Mutating a minibinder against a Strongyloidea nucleotidyl transferase

The target is a nucleotidyl transferase from Strongyloidea.

Target sequence: MAFKAVVLVGGPQKGTRFRPLSLQLPKPLFPIAGVPLVEHHIDQLSQLPGLSEIVLLGSYSSDLFTDFIARCQQTYRISIKYAQEQQPMGTAGGLVAQRDSILGDSPEALFVINGDVCGDLPVDEMVNRIASLPNDSCLLLTTEATREQSGNFGNVVIDNAGRIVHYVDKPTTFVSTHISCGVYLMRMSVLMGLKLDSSKNLWFETDVFPKMASSGKLYALHTTRWWSQTKTAA

Starting binder sequence: MSRKEARHRLDRRLELLGALNDLLAAGVLEKELTPEQEEAFERIVDRFISILKRQYSMPREEFDREIDELIEEIKKLKESIE

Co-folded model of the target and the binder:
Amino acid sequence: MAFKAVVLVGGPQKGTRFRPLSLQLPKPLFPIAGVPLVEHHIDQLSQLPGLSEIVLLGSYSSDLFTDFIARCQQTYRISIKYAQEQQPMGTAGGLVAQRDSILGDSPEALFVINGDVCGDLPVDEMVNRIASLPNDSCLLLTTEATREQSGNFGNVVIDNAGRIVHYVDKPTTFVSTHISCGVYLMRMSVLMGLKLDSSKNLWFETDVFPKMASSGKLYALHTTRWWSQTKTAA
Amino acid sequence: MSRKEARHRLDRRLELLGALNDLLAAGVLEKELTPEQEEAFERIVDRFISILKRQYSMPREEFDREIDELIEEIKKLKESIE
């Protein structure tokens, strides 16, 4: 299977919670602190047969990534580029707005990885799983969280066939201990079916995944391998 | 740099990021800190940035030492706010 990967690296934040930091440092900490996470994804993905290119997508200035990309291309022997959003557009918006440039030769599937997660991600198992699913499927990596923490994540209700029948982002009442890991693999028909309206914002978590669950096109792959979401990458 | 060396340095940086994340989870950004604790946190951030910028030009021994020292500083601050 021929595919590409997009790593969502985010953009500049207004730092009201980093008072000592914001008084003495510009806000470069988040891209710099997240660089090891991005490299971790590059290392795992670069070992995957059939992956042709990794795209870093975000609204940071491209000069933050120039040297990093050059080094990683040499070290990991994989094509890497940065796609800059002109403004924050939600977790899916920048991808939809730039999909022709990002996709190029129309891969069969696309990984989408939130840059603030890390772990021993079973990306090879995800590729094997989506190959057995319908050509309009989206596969989410899922794990289990404590009841105390599940409200911080996308919650999923999964049937016996591995379909996600319900997706709720960060619910205010308890829904499930099964959560989205922020790692997605989607068939090209899914991405090509997304529309960016006049607001130019689109979120996977609130606009896309709930609807895909309702239409039976969203699937889960459960992992018991270690996984974490860091506070410094977001 | 070889892939094996790159992997070693990546593992060390991920260890450092884990220590920083533990410090954040301990509430360093939410709590009222003493001036001494604030200075310690600012120094930790500055050293983190410095390591990330210099990691490709450092000899391995120097890199490992910088990582070890910064992890220890992070743990020390974490203990002081807990």

All structures and outcomes here are computed predictions, untested by experiment.

Trial 1. In the binder's second helix, L52 rests against target I32. What does L52→F do?

Prediction: Predicted binding is improved, and F52 enters the working design. The ring reaches target P36 as well as I32, and the binder shifts, bringing its F48 against target L29. A larger, flat side chain probably covers this nonpolar patch more fully.

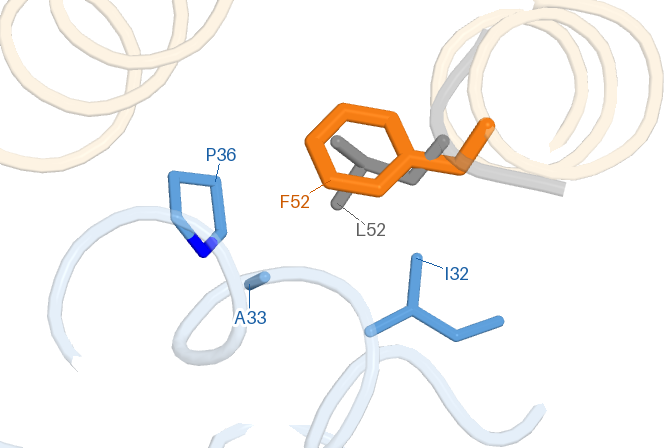
L52→F beside target I32, A33 and P36, with the old side chain gray, the new one orange and target residues blue. Each close-up shows one of several predicted models, with close polar atoms joined by dashes; the text goes by what most predictions agree on, which may be fewer bonds.

Trial 2. R13, in the binder's first helix, lies against target P36 and forms a salt bridge with E39. How does R13→W fare?

Prediction: It is strongly disfavored by the calculation, so R13 stays. The binder can no longer be placed reliably. Tryptophan cannot replace the charge pairing, and its rigid bulk may also fit poorly.

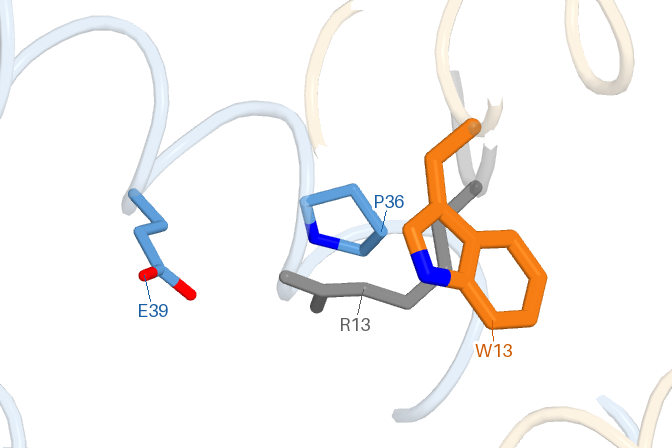
R13→W with target P36 and E39.

Trial 3. The binder's loop residue L29 touches target Q24. What follows from L29→F?

Prediction: Predicted binding is essentially unchanged, and the working design keeps leucine. Phenylalanine meets target L25 and P26 instead, apparently trading one modest patch of contact for another.

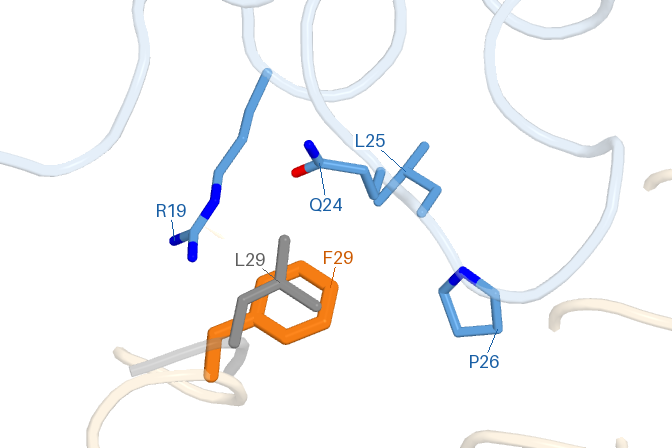
Binder L29→F near target R19, Q24, L25 and P26.

Trial 4. On the binder's second helix, V45 contacts target L29, while F52 covers target I32 and P36. What happens with V45→L and F52→R together?

Prediction: The pair is inferior by the score and is dropped. In a shifted pose, L45 only grazes target L29 and I32, and R52 hydrogen-bonds to the backbone of target P31. Binder F48 leaves target L29 as binder L24 meets it. Lost nonpolar packing may outweigh the new contacts, though the blame cannot be divided here.

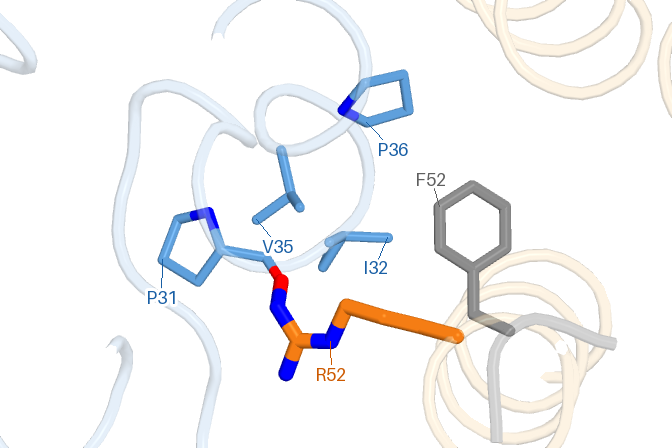
F52→R among target P31, I32, V35 and P36.

Trial 5. Binder L17, in the first helix, touches target A33 and L37, and binder L29 touches target Q24. What is the effect of L17→H with L29→F?

Prediction: This is a predicted gain, and both mutations join the working design. The pose adjusts, with H17 lying against target L37 and T230 and hydrogen-bonding to T230 and the A33 backbone. F29 meets target L25. Since L29→F alone made little difference, histidine is the likelier contributor, perhaps because it satisfies polar groups that leucine cannot.

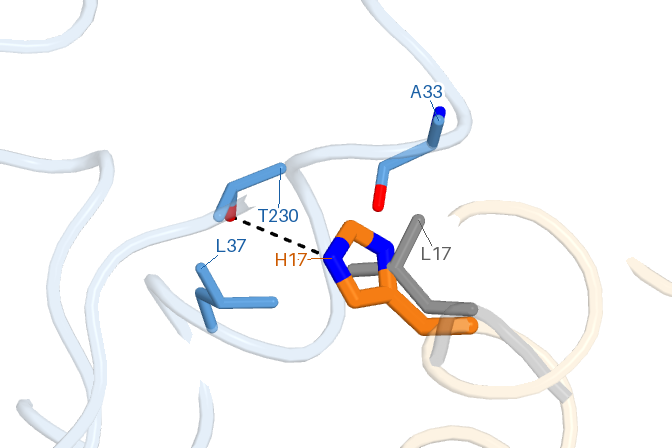
L17→H with target A33, L37 and T230.

Trial 6. R7, in the binder's first helix, hydrogen-bonds to target H40 and pairs with the charge of D43. Binder F52 now sits on target I32 and V35. How do R7→F and F52→V compare with the working design?

Prediction: They are far inferior by the score, and neither is kept. No dependable pose emerges. Removing a salt bridge and shrinking a nonpolar side chain could each contribute.

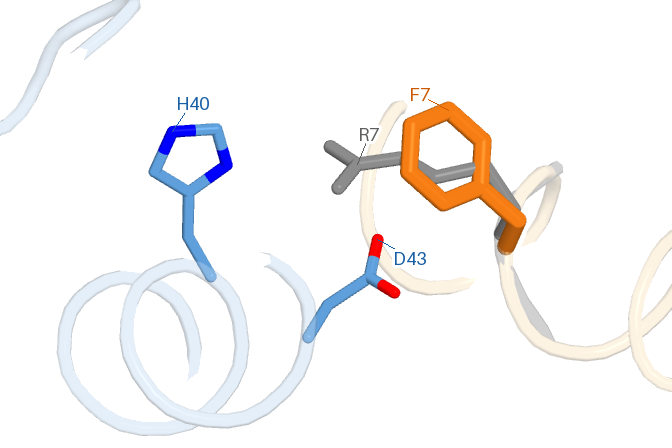
R7→F, overlaid on the earlier design's pose, with target H40 and D43.

Trial 7. In the binder's first helix, L14 nestles against target P36, L37 and H40. What does L14→H bring?

Prediction: It brings a large predicted loss, and L14 remains. The binder's placement becomes uncertain. A plausible reason is that this largely nonpolar site buries histidine's polar ring without offering well-placed hydrogen-bond partners.

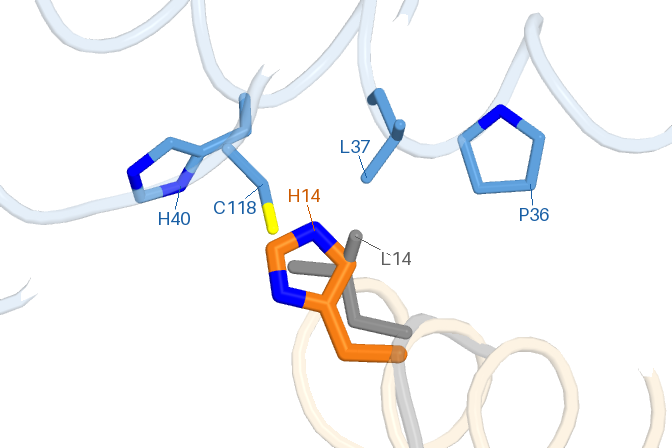
L14→H near target P36, L37, H40 and C118.

Trial 8. R3, early in the binder's first helix, forms a salt bridge with target D43, hydrogen-bonds to that residue's backbone and to S46, and leans on Y76. Binder R13 engages target P36 and E39. What comes of R3→I plus R13→N?

Prediction: Predicted binding is sharply reduced, so both arginines stay. I3 finds no stable partner, and N13 only brushes target P36. As the pose shifts, binder R7 and H17 lose their hydrogen bonds to target H40 and T230, respectively. The loss of charge pairing along the target's acidic helix is a likely cause.

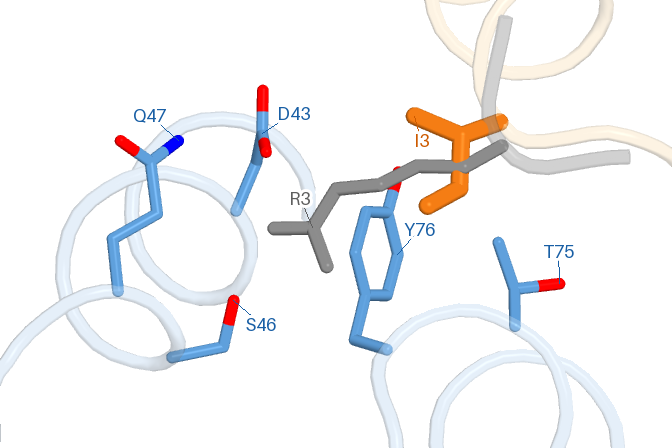
R3→I with target D43, S46, Q47, T75 and Y76.

Trial 9. F48, in the binder's second helix, contacts target L29, I32 and A33. How does F48→W fare?

Prediction: The mutation is favored by the calculation and becomes part of the working design. W48 touches target L29 and A33 but no longer I32. The contacts alone do not explain the gain, although the broader ring may fill the space better.

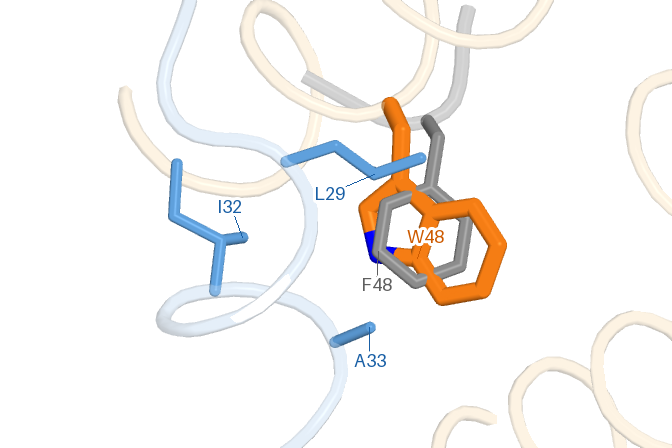
F48→W beside target L29, I32 and A33.

Trial 10. Binder F52 lies across target I32 and V35. What does F52→R do on its own?

Prediction: The result is a large predicted loss, and F52 is retained. Arginine turns to target P31, touching it and hydrogen-bonding to its backbone, while binder V45 loses target L29. A charged group seems a poor substitute for a ring on this nonpolar surface.

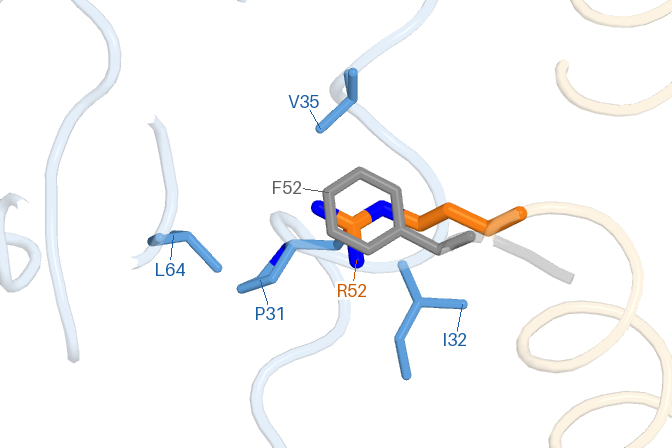
F52→R near target P31, I32, V35 and L64.

Trial 11. Binder L14 now contacts target P36 and L37. What happens with L14→I?

Prediction: The calculation strongly disfavors it, leaving leucine in place. I14 keeps target P36 but exchanges L37 for H40, and binder F29 loses its contacts with target F18, L21 and F30. Isoleucine branches closer to the backbone, so shape appears to matter here along with nonpolar character.

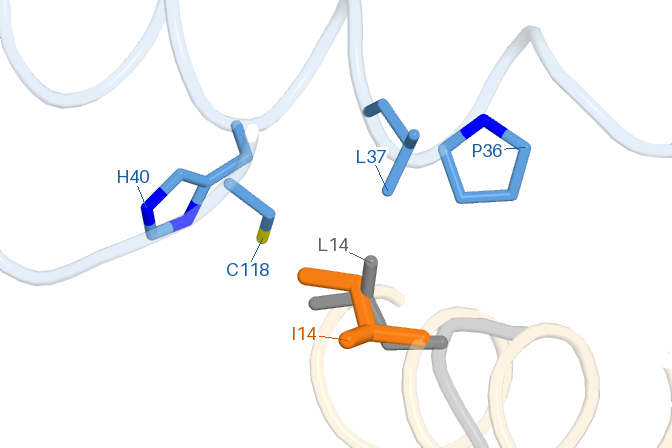
L14→I with target P36, L37, H40 and C118.

Trial 12. L10, in the binder's first helix, sits against target P36, E39 and H40, and binder V45 meets target L29. What follows from L10→M with V45→I?

Prediction: Predicted binding is greatly reduced, and the pair is set aside. M10 loses target P36, and I45 moves to target F18 and I32. Binder R3 and R7 also lose hydrogen bonds, to the target's D43 backbone and H40. Either change of shape might disturb a close fit.

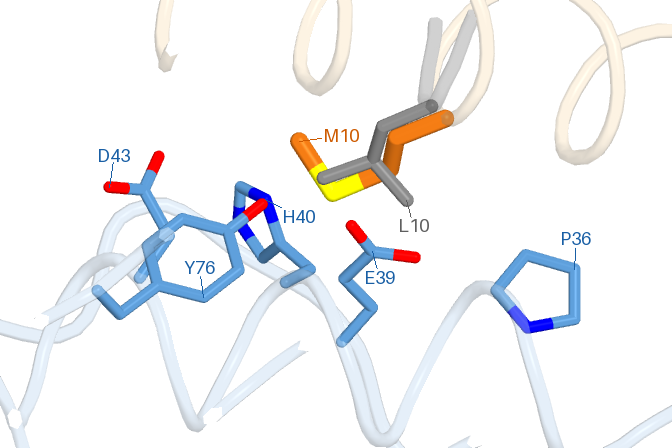
L10→M among target P36, E39, H40, D43 and Y76.

Trial 13. With W48 nearby, binder F52 still touches target I32 and V35. What is the effect of restoring the starting residue through F52→L?

Prediction: The reversal is far inferior by the score and is not adopted. Leucine only skims target P31 and I32, and binder W48 loses target L29. This suggests that F52 both covers its own patch and helps seat the neighboring ring.

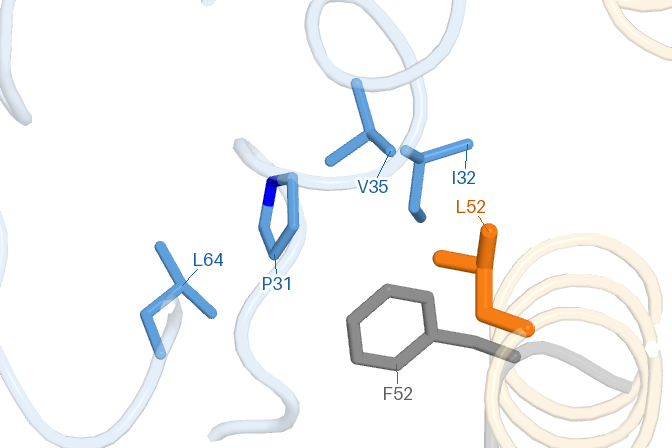
F52→L beside target P31, I32, V35 and L64.

Trial 14. Binder W48 rests on target L29 and A33. How does W48→T compare?

Prediction: It is a predicted loss, so tryptophan stays. Threonine makes only faint contact with target I32, and binder F29 loses target F18 and F30. The small polar side chain probably cannot span the surface that an aromatic ring covers.

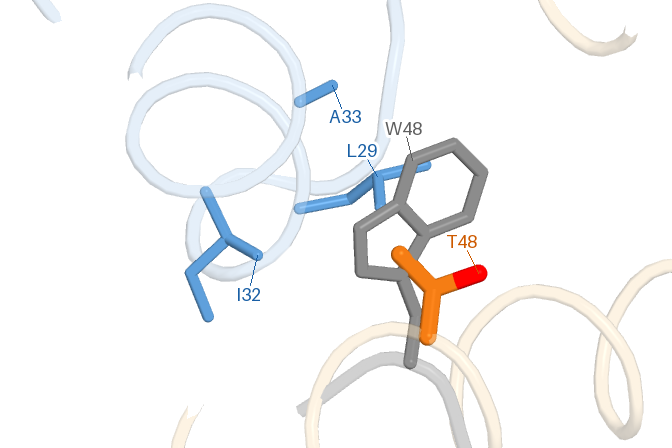
W48→T with target L29, I32 and A33.

Trial 15. E30, in the binder's loop, touches target A233 near the end of that chain. What does the charge reversal E30→R do?

Prediction: Predicted binding is reduced, and E30 is kept. Arginine adds contact with target A234 and a hydrogen bond to the A233 backbone, but binder R7 loses its bond to target H40 and binder F29 leaves target F30. The local additions may be outweighed by those losses.

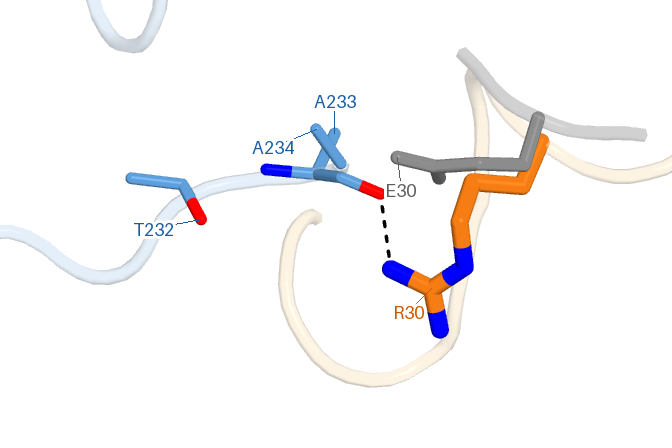
E30→R near target T232, A233 and A234.

Trial 16. Binder R13 touches target P36 and pairs with E39, while Y56, in the binder's second helix, lies against target R71. What comes of R13→Q with Y56→H?

Prediction: The combination is heavily disfavored by the calculation and is discarded. Q13 keeps target P36 but lacks the salt bridge, while H56 stays against target R71 and adds a hydrogen bond. The missing charge would fit the other results at position 13, though H56 may share responsibility.

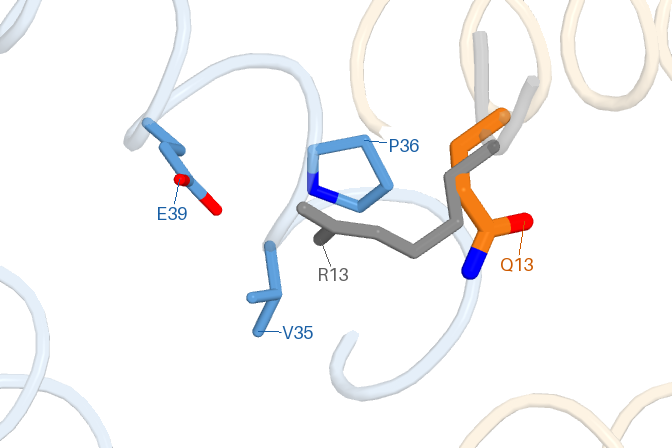
R13→Q with target V35, P36 and E39.

Trial 17. The ring of binder F52 meets target I32 and V35. How does F52→M fare?

Prediction: There is a large predicted loss, and the working design stands. The pose shifts, methionine scarcely reaches target I32, and binder W48 parts from target L29. A flexible nonpolar chain apparently cannot replace the ring's broad, rigid face.

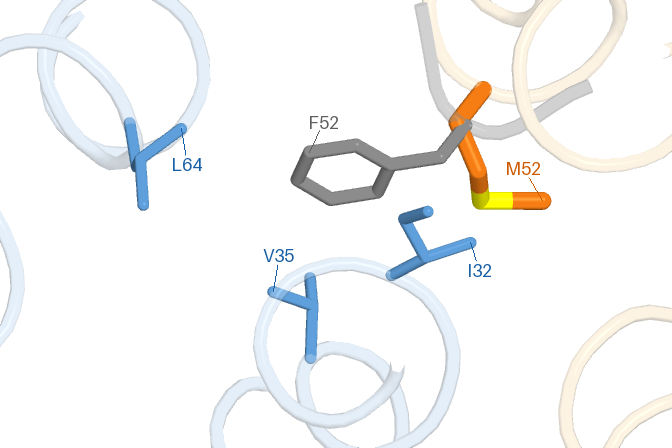
F52→M beside target I32, V35 and L64.

Trial 18. Binder H17 touches target L37 and T230 and hydrogen-bonds to T230 and the A33 backbone, while binder E30 touches target A233. What happens with H17→R and E30→Q?

Prediction: The pair is far inferior by the score, and neither mutation is carried forward. R17 hydrogen-bonds to the backbones of target L21 and A33 but loses T230, and Q30 only grazes target F18. In the shifted pose, binder N21 loses its contact with target T230 and its bond to the K231 backbone. Disengagement from this target loop may explain the loss, with either mutation a possible cause.

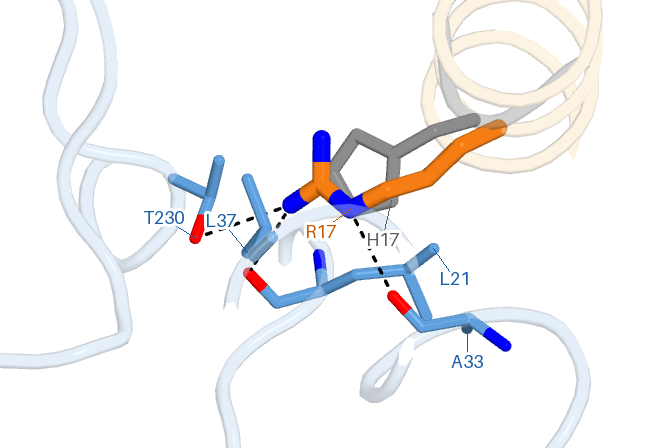
H17→R with target L21, A33, L37 and T230.

The best design overall is the working design from trial 9, which carries L17→H, L29→F, F48→W and L52→F. It is far superior to the start by the score, and its interface is predicted with confidence.

Final binder sequence: MSRKEARHRLDRRLELHGALNDLLAAGVFEKELTPEQEEAFERIVDRWISIFKRQYSMPREEFDREIDELIEEIKKLKESIE

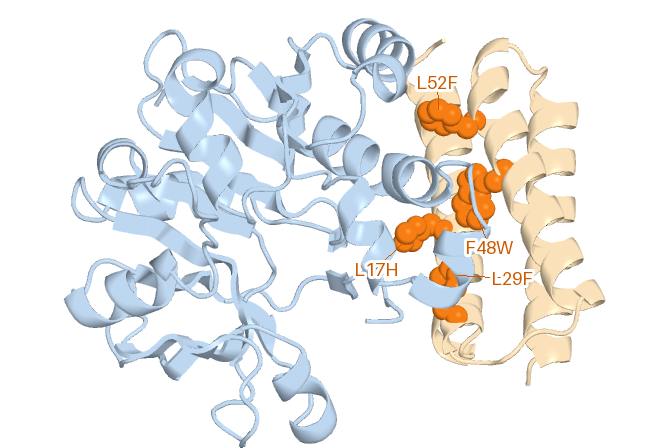
The final complex, with the target pale blue, the binder pale orange and the side chains that differ from the start as orange spheres.

On the binder's first helix, the predictions favor arginines facing the target's acids: R13 for E39, and R3 and R7 for D43, although those last two were changed only in paired mutations. They favor leucine at binder position 14 against target P36 and L37, and probably also at position 10. Histidine appears to suit position 17, where it can bond to the target's A33 backbone and T230.

On the second helix, the predictions favor aromatic rings, with F52 on target I32 and V35 and W48 on target L29 and A33. In the binder's loop, glutamate is preferred to arginine at position 30, while F29 shows no benefit of its own. The calculations argue against removing the salt bridges, placing a polar or beta-branched residue at position 14, shrinking position 48, or giving up the ring at position 52, even in exchange for a new hydrogen bond.